The target is CD209 antigen-like protein E from the red abalone, Haliotis rufescens. The site combines a strand near its N-terminus with a neighbouring helix rich in basic residues, and the binder is a 65-residue miniprotein. All structures and binding changes here come from computation, not experiment.

Target sequence: MPKGYHRMQVGQIVTYIKKHPKDRGWHDALRACQSEGASLVKMDSSKKQKLVDRKFPHFGRVYMWIGLNDVFQNDTFYWTDGERLTNIEAWIPGEPSLVAGGMDEDCVESRHGHKYMNDIPCHLLRSYLCEIDPLK

Starting binder: MLRLSRYDIEIEVSKSDDGLYTVEVDVEGGPEPYFELFDFPSPDEAYRFAFRLFRRYVRLKRARR

## Round 1

Binder Glu32 to Arg replaces a loop residue that rests against target Arg7 and hydrogen-bonds to Tyr16. The variant comes out far behind in the prediction. No reliable complex emerges, possibly because the new positive charge repels Arg7.

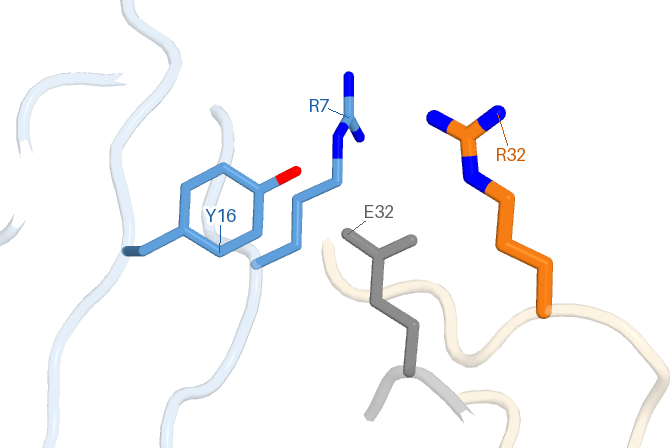
Glu32 to Arg, overlaid on the baseline pose near Arg7 and Tyr16, with old side chain gray, new orange and target residues blue. In every panel, a dashed line is a polar contact in that particular model; a bond that most other predictions lack is treated as absent in the text.

## Round 2

Binder Leu37 to Gln alters a strand residue that pairs backbones with target Gln9 and touches Val10, Lys50, Leu51 and Arg54. The modelled interaction gets much weaker. There is no dependable pose, and a polar amide probably suits this greasy patch poorly.

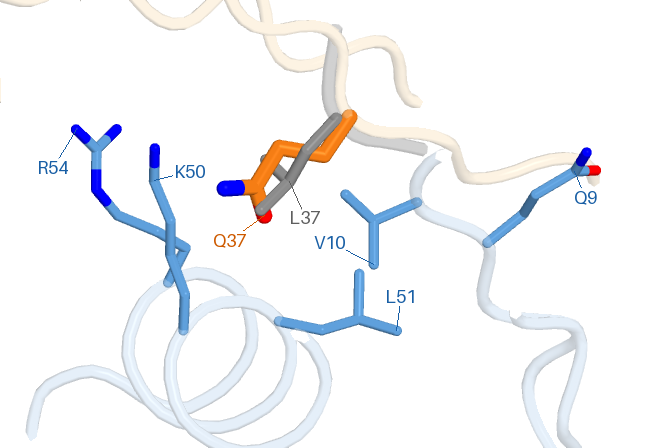
Leu37 to Gln, overlaid on the baseline pose beside Val10 and Leu51.

## Round 3

The binder takes Glu32 to Ile and Pro43 to Leu. Glu32 contacts target Arg7 and Tyr16, while Pro43, in the helix, has no lasting target contact. The pair is predicted to bind far more tightly and becomes the baseline.

Ile32 lies against target Met1, Arg7 and Tyr16, and Leu43 stays off the interface. Added nonpolar contact is a plausible cause, but Leu43 could help the fold, and neither replacement is tested alone.

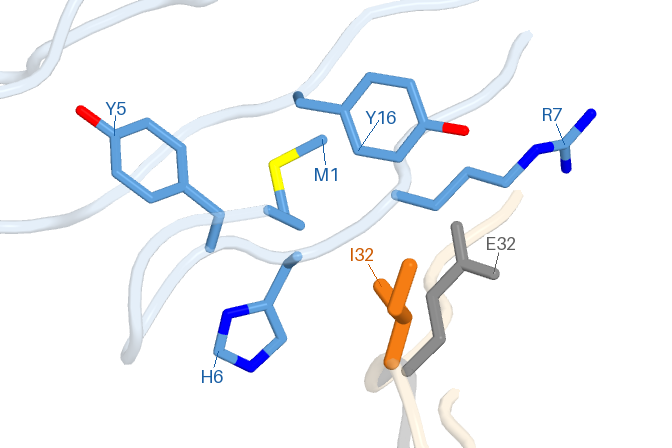
Glu32 to Ile, with target Met1, Arg7 and Tyr16.

## Round 4

Binder Tyr34 to Ala removes a strand ring that leans on target Arg7. This is predicted to be tolerated, with little change, and the baseline stays. Ala34 only grazes Arg7, while binder Ile32 gains contact with target His6. The ring seems dispensable.

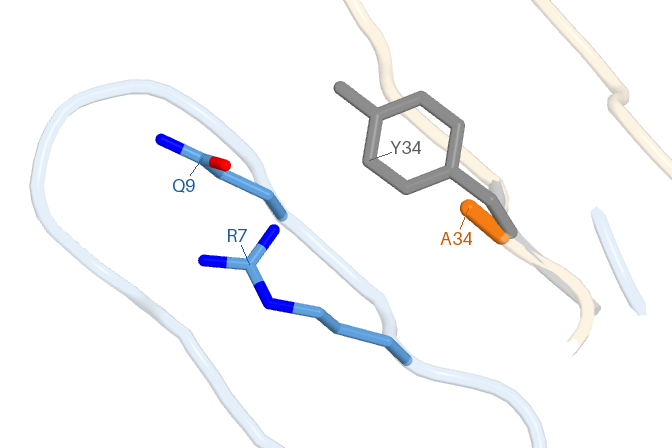
Tyr34 to Ala, with target Arg7 and Gln9.

## Round 5

Glu28 to Asp and Leu37 to Val shorten two binder side chains. Glu28, in a loop, forms a salt bridge with target Lys55, and Leu37 spans Val10, Lys50, Leu51 and Arg54. Together they are predicted to bind much worse.

Asp28 loses the bridge. Val37 keeps the backbone bond to Gln9 and touches Val10 and Leu51, but misses Lys50 and Arg54. Lost reach at either position could be responsible.

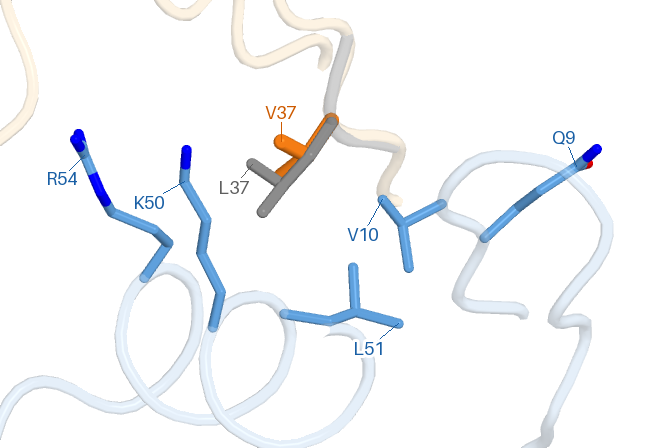
Leu37 to Val, with target Val10, Lys50, Leu51 and Arg54.

## Round 6

Glu24 to Ala and Phe35 to Leu change neighbouring binder strands. Glu24 lies against target Arg54 and pairs with its charge. Phe35 makes backbone hydrogen bonds to Arg7 and Gln9, and its ring meets Met8, Leu51, Arg54 and Lys55. The combination is predicted to be highly damaging.

Ala24 hardly reaches Arg54, though binder Glu12 picks up a salt bridge there. Leu35 retains the backbone bonds but loses Met8 and Arg54. Thinner packing probably hurts, although the two effects cannot be separated.

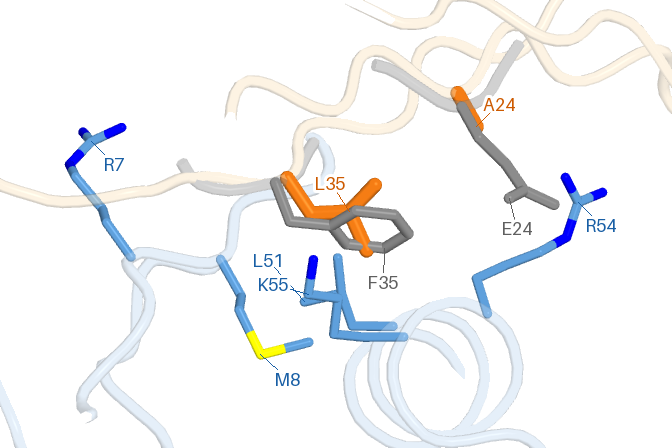
Phe35 to Leu and Glu24 to Ala, with target Met8, Leu51, Arg54 and Lys55.

## Round 7

Binder Pro33 to Leu changes a loop residue that sits against target His6 and makes a backbone hydrogen bond with Arg7. The result falls far behind in the prediction, with no trustworthy pose. Proline's rigidity may prepare the loop for strand pairing, and leucine may also be too bulky.

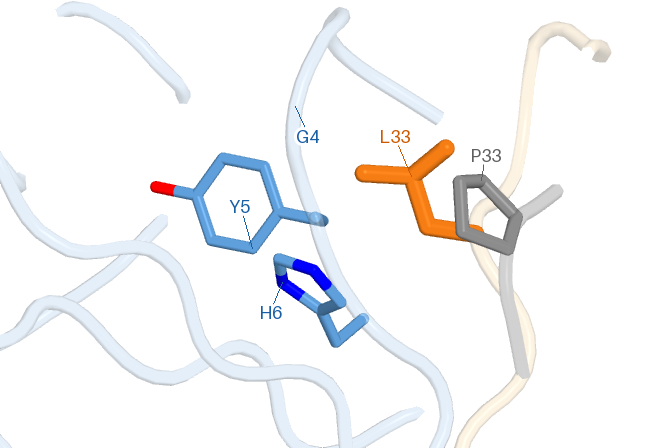
Pro33 to Leu, with target Tyr5 and His6.

## Round 8

Binder Phe35 to Asp swaps out the ring lodged among target Met8, Leu51, Arg54 and Lys55. Predicted binding is much weaker, and no convincing complex forms. Despite the positive charges nearby, this spot apparently needs nonpolar bulk, and burying a carboxylate is costly.

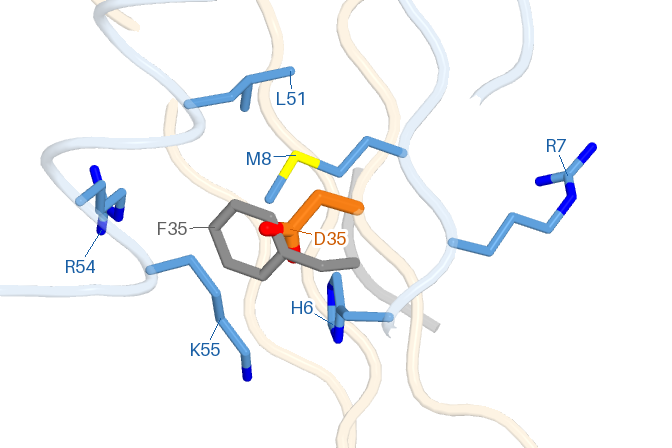
Phe35 to Asp, with target Met8, Leu51, Arg54 and Lys55.

## Round 9

Binder Phe35 to Trp enlarges the ring between target Met8 and the helix. This is also predicted to be very damaging. The binder finds no settled placement, suggesting that the space fits a phenyl ring but not an indole.

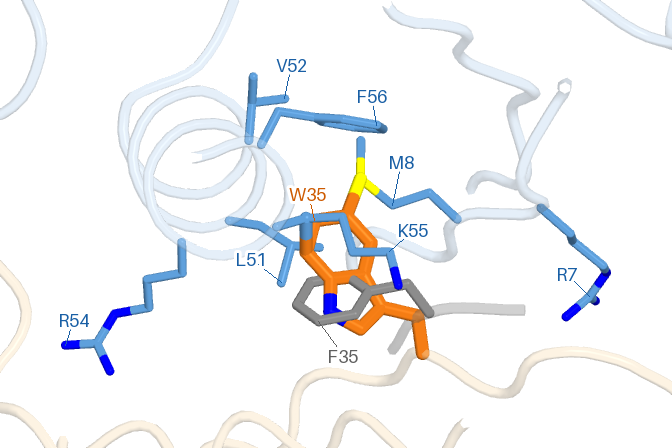
Phe35 to Trp, with target Met8, Leu51, Lys55 and Phe56.

## Round 10

Binder Asp39 to Asn alters a strand residue that forms a salt bridge with target Lys50. The modelled interaction weakens sharply, leaving no reliable pose. Asparagine is nearly the same size but neutral, so the charge is probably what matters.

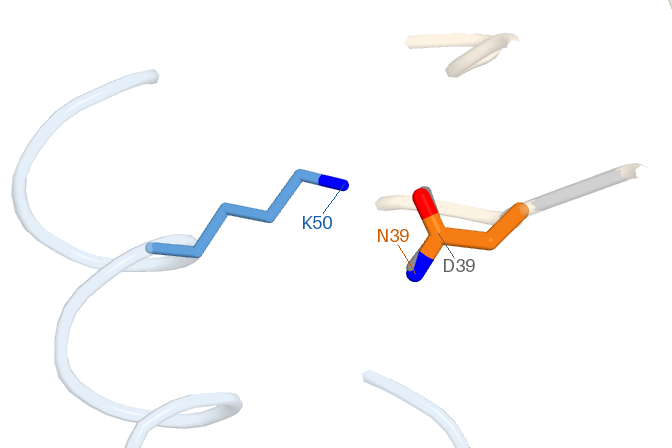
Asp39 to Asn, overlaid on the baseline pose near Lys50.

## Round 11

The binder receives Ile32 to Leu and Leu37 to Tyr. Ile32 touches target Met1, Arg7 and Tyr16, and Leu37 nestles between Val10 and the helix. The pair is predicted to bind far worse, and its placement is uncertain. Tyrosine may crowd the site, but Leu32 could contribute too.

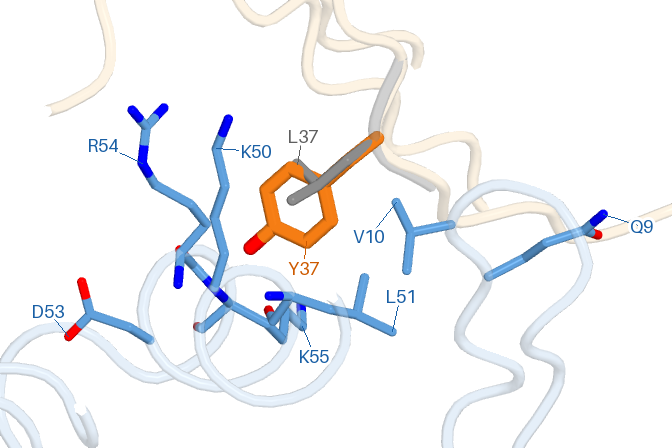
Leu37 to Tyr, overlaid on the baseline pose beside Val10, Leu51 and Arg54.

## Round 12

Binder Pro33 to Ala removes the ring resting on target His6. The variant comes out behind in the prediction, though less severely than with leucine. Ala33 preserves the His6 contact and the backbone bond to Arg7, while binder Glu24 stops packing against target Arg54. With local contacts intact, a looser loop is a reasonable explanation.

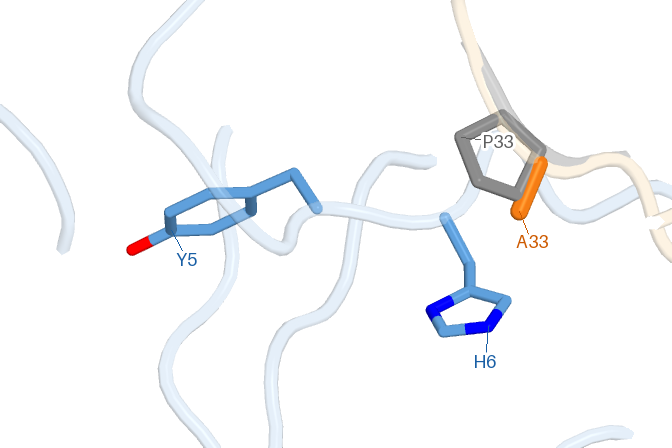
Pro33 to Ala, with target Tyr5 and His6.

## Round 13

Phe35 to Gly and Glu36 to Ile change adjacent binder residues. Phe35 contacts target Met8 and the helix, and Glu36 lies against Gln9. The modelled interaction becomes far weaker, without a credible pose. Glycine likely empties the pocket and loosens the strand, while the effect of Ile36 is unresolved.

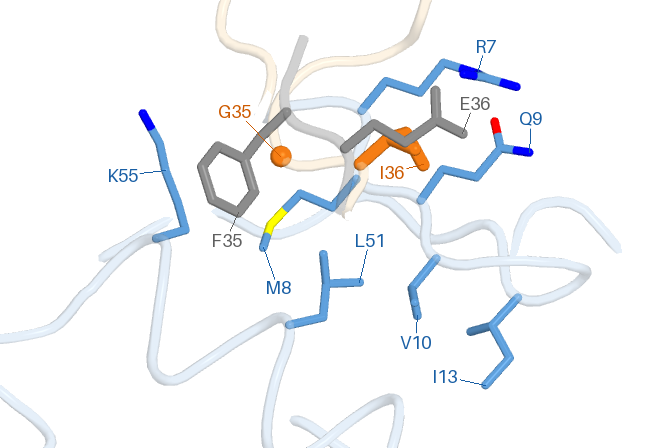
Phe35 to Gly and Glu36 to Ile, overlaid on the baseline pose near Met8, Gln9 and Leu51.

## Round 14

Binder Glu24 to Thr replaces a residue that both packs against target Arg54 and forms a salt bridge with it. The replacement is predicted to be advantageous and joins the baseline.

Thr24 keeps the packing without the bridge, so the contacts alone do not explain the gain. Threonine's preference for strands may help, and binder Glu12 supplies a bridge to Arg54 in this design.

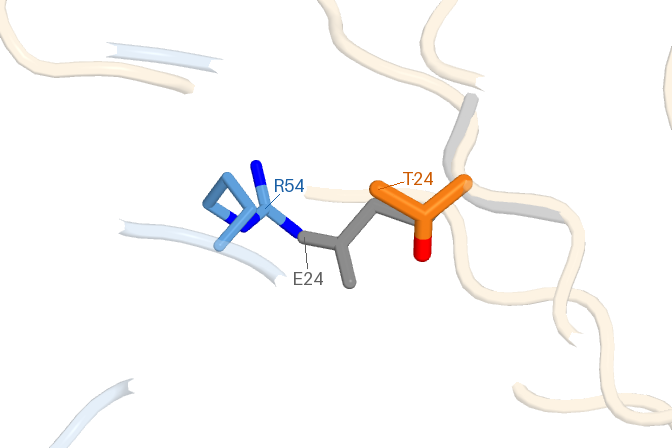
Glu24 to Thr, with target Arg54.

## Round 15

Binder Leu37 to Lys changes the side chain touching target Val10, Lys50, Leu51 and Arg54. It is predicted to bind much more weakly, and no firm pose results. Lysine probably disrupts the nonpolar fit while adding positive charge beside two basic residues.

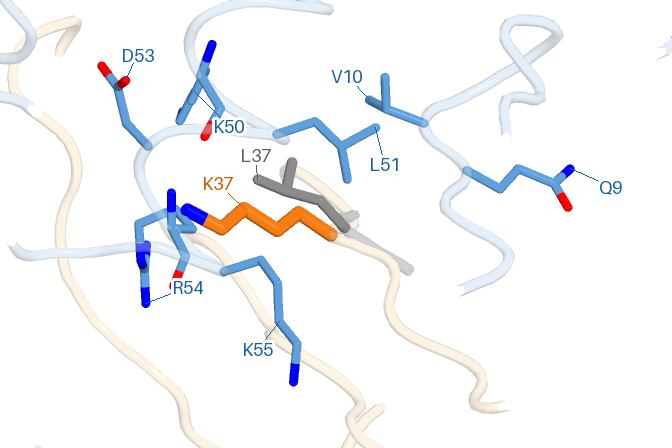
Leu37 to Lys, overlaid on the baseline pose beside Lys50, Leu51 and Arg54.

## Round 16

Binder Tyr34 to Asp replaces a ring that now only brushes target Arg7 and Gln9. The variant is predicted to bind worse.

Asp34 touches His6 and hydrogen-bonds to the Arg7 backbone through both its own backbone and its side chain. However, binder Glu28 loses target Lys55, and Ile32 loses Met1 and Tyr16. Since alanine is tolerated here, the likely problem is aspartate shifting the adjoining loop.

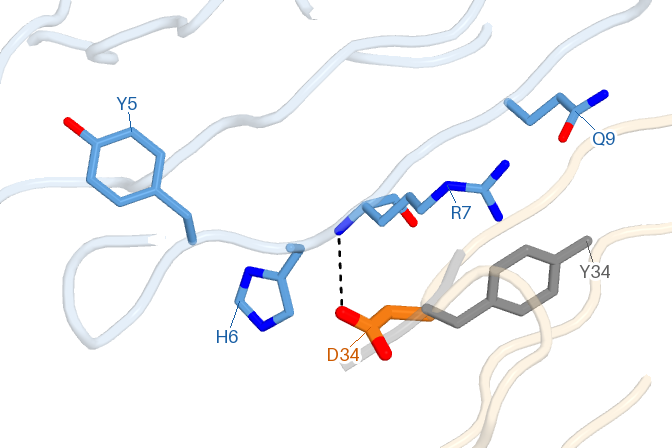
Tyr34 to Asp, with target His6, Arg7 and Gln9.

## Round 17

Tyr34 to Trp and Phe35 to Glu come together in the binder. Tyr34 skims target Arg7 and Gln9, whereas Phe35 sits among Met8, Leu51, Arg54 and Lys55. The pair lands far behind in the prediction, lacking a dependable pose. Glu35 is the likelier cause, given the aspartate result in round 8, but Trp34 is never tested alone.

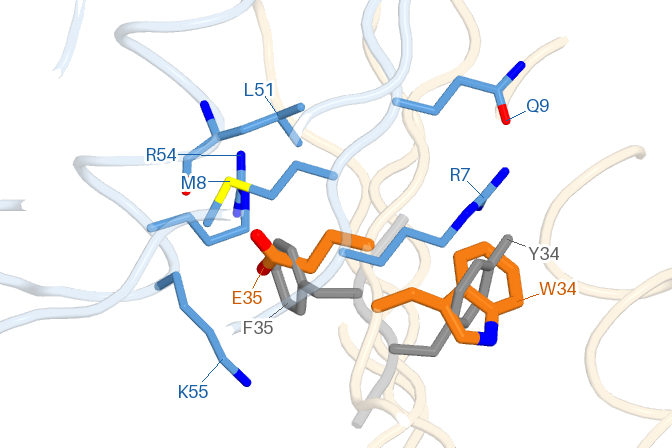
Phe35 to Glu and Tyr34 to Trp, with target Arg7, Met8 and Leu51.

## Round 18

The binder takes Glu28 to Lys and Leu37 to Gln. Glu28 pairs with target Lys55, and Leu37 covers Val10 and Leu51. The combination is predicted to be severely damaging, with no reliable complex. Gln37 alone does comparable harm in round 2, so any added repulsion from Lys28 cannot be judged.

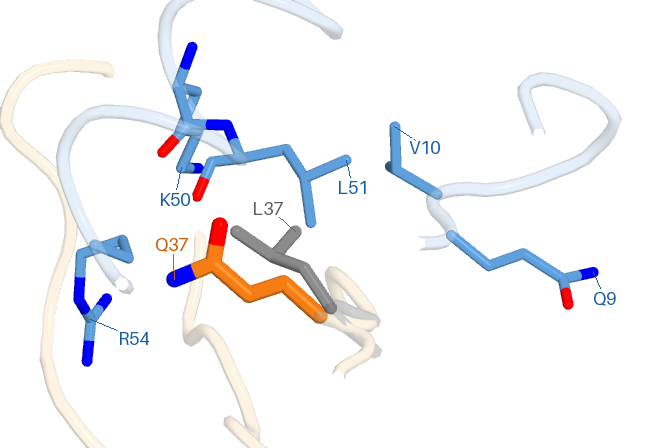
Leu37 to Gln, overlaid on the baseline pose beside Val10, Lys50 and Leu51.

## The resulting design

The best design is the round 14 baseline, carrying Glu24 to Thr, Glu32 to Ile and Pro43 to Leu. It has a confidently modelled interface and is predicted to bind far better than the start.

Final binder: MLRLSRYDIEIEVSKSDDGLYTVTVDVEGGPIPYFELFDFPSLDEAYRFAFRLFRRYVRLKRARR

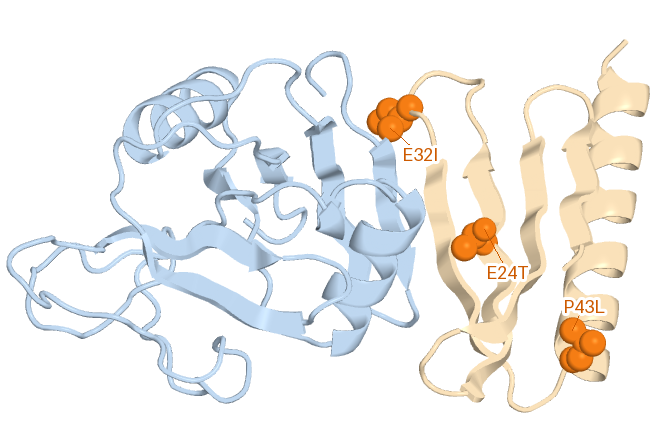
The final complex, with target pale blue, binder pale orange and changed side chains as orange spheres.

The predictions favor a binder that pairs its backbone with target Arg7 and Gln9 through positions 33, 35 and 37. Phe35 and Leu37 supply the nonpolar core against target Met8, Val10, Leu51 and the stems of the helix's basic side chains. Every variant changing either fares much worse, so avoid charge, polarity or a different size there.

In the binder loop, the predictions favor rigid Pro33 and, with Leu43 as its unseparated partner, nonpolar Ile32 against target Met1 and Tyr16. Avoid arginine at 32. Position 34 accepts alanine, but aspartate is disfavored.

Around the core, acidic binder residues meet the helix: Asp18 and Asp39 at Lys50, Glu12 at Arg54, and Asp26 and Glu28 at Lys55. Of these, only Asp39 is tested alone, and its charge appears important. Not every salt bridge earns its place, though: at position 24, the predictions prefer a compact threonine against Arg54.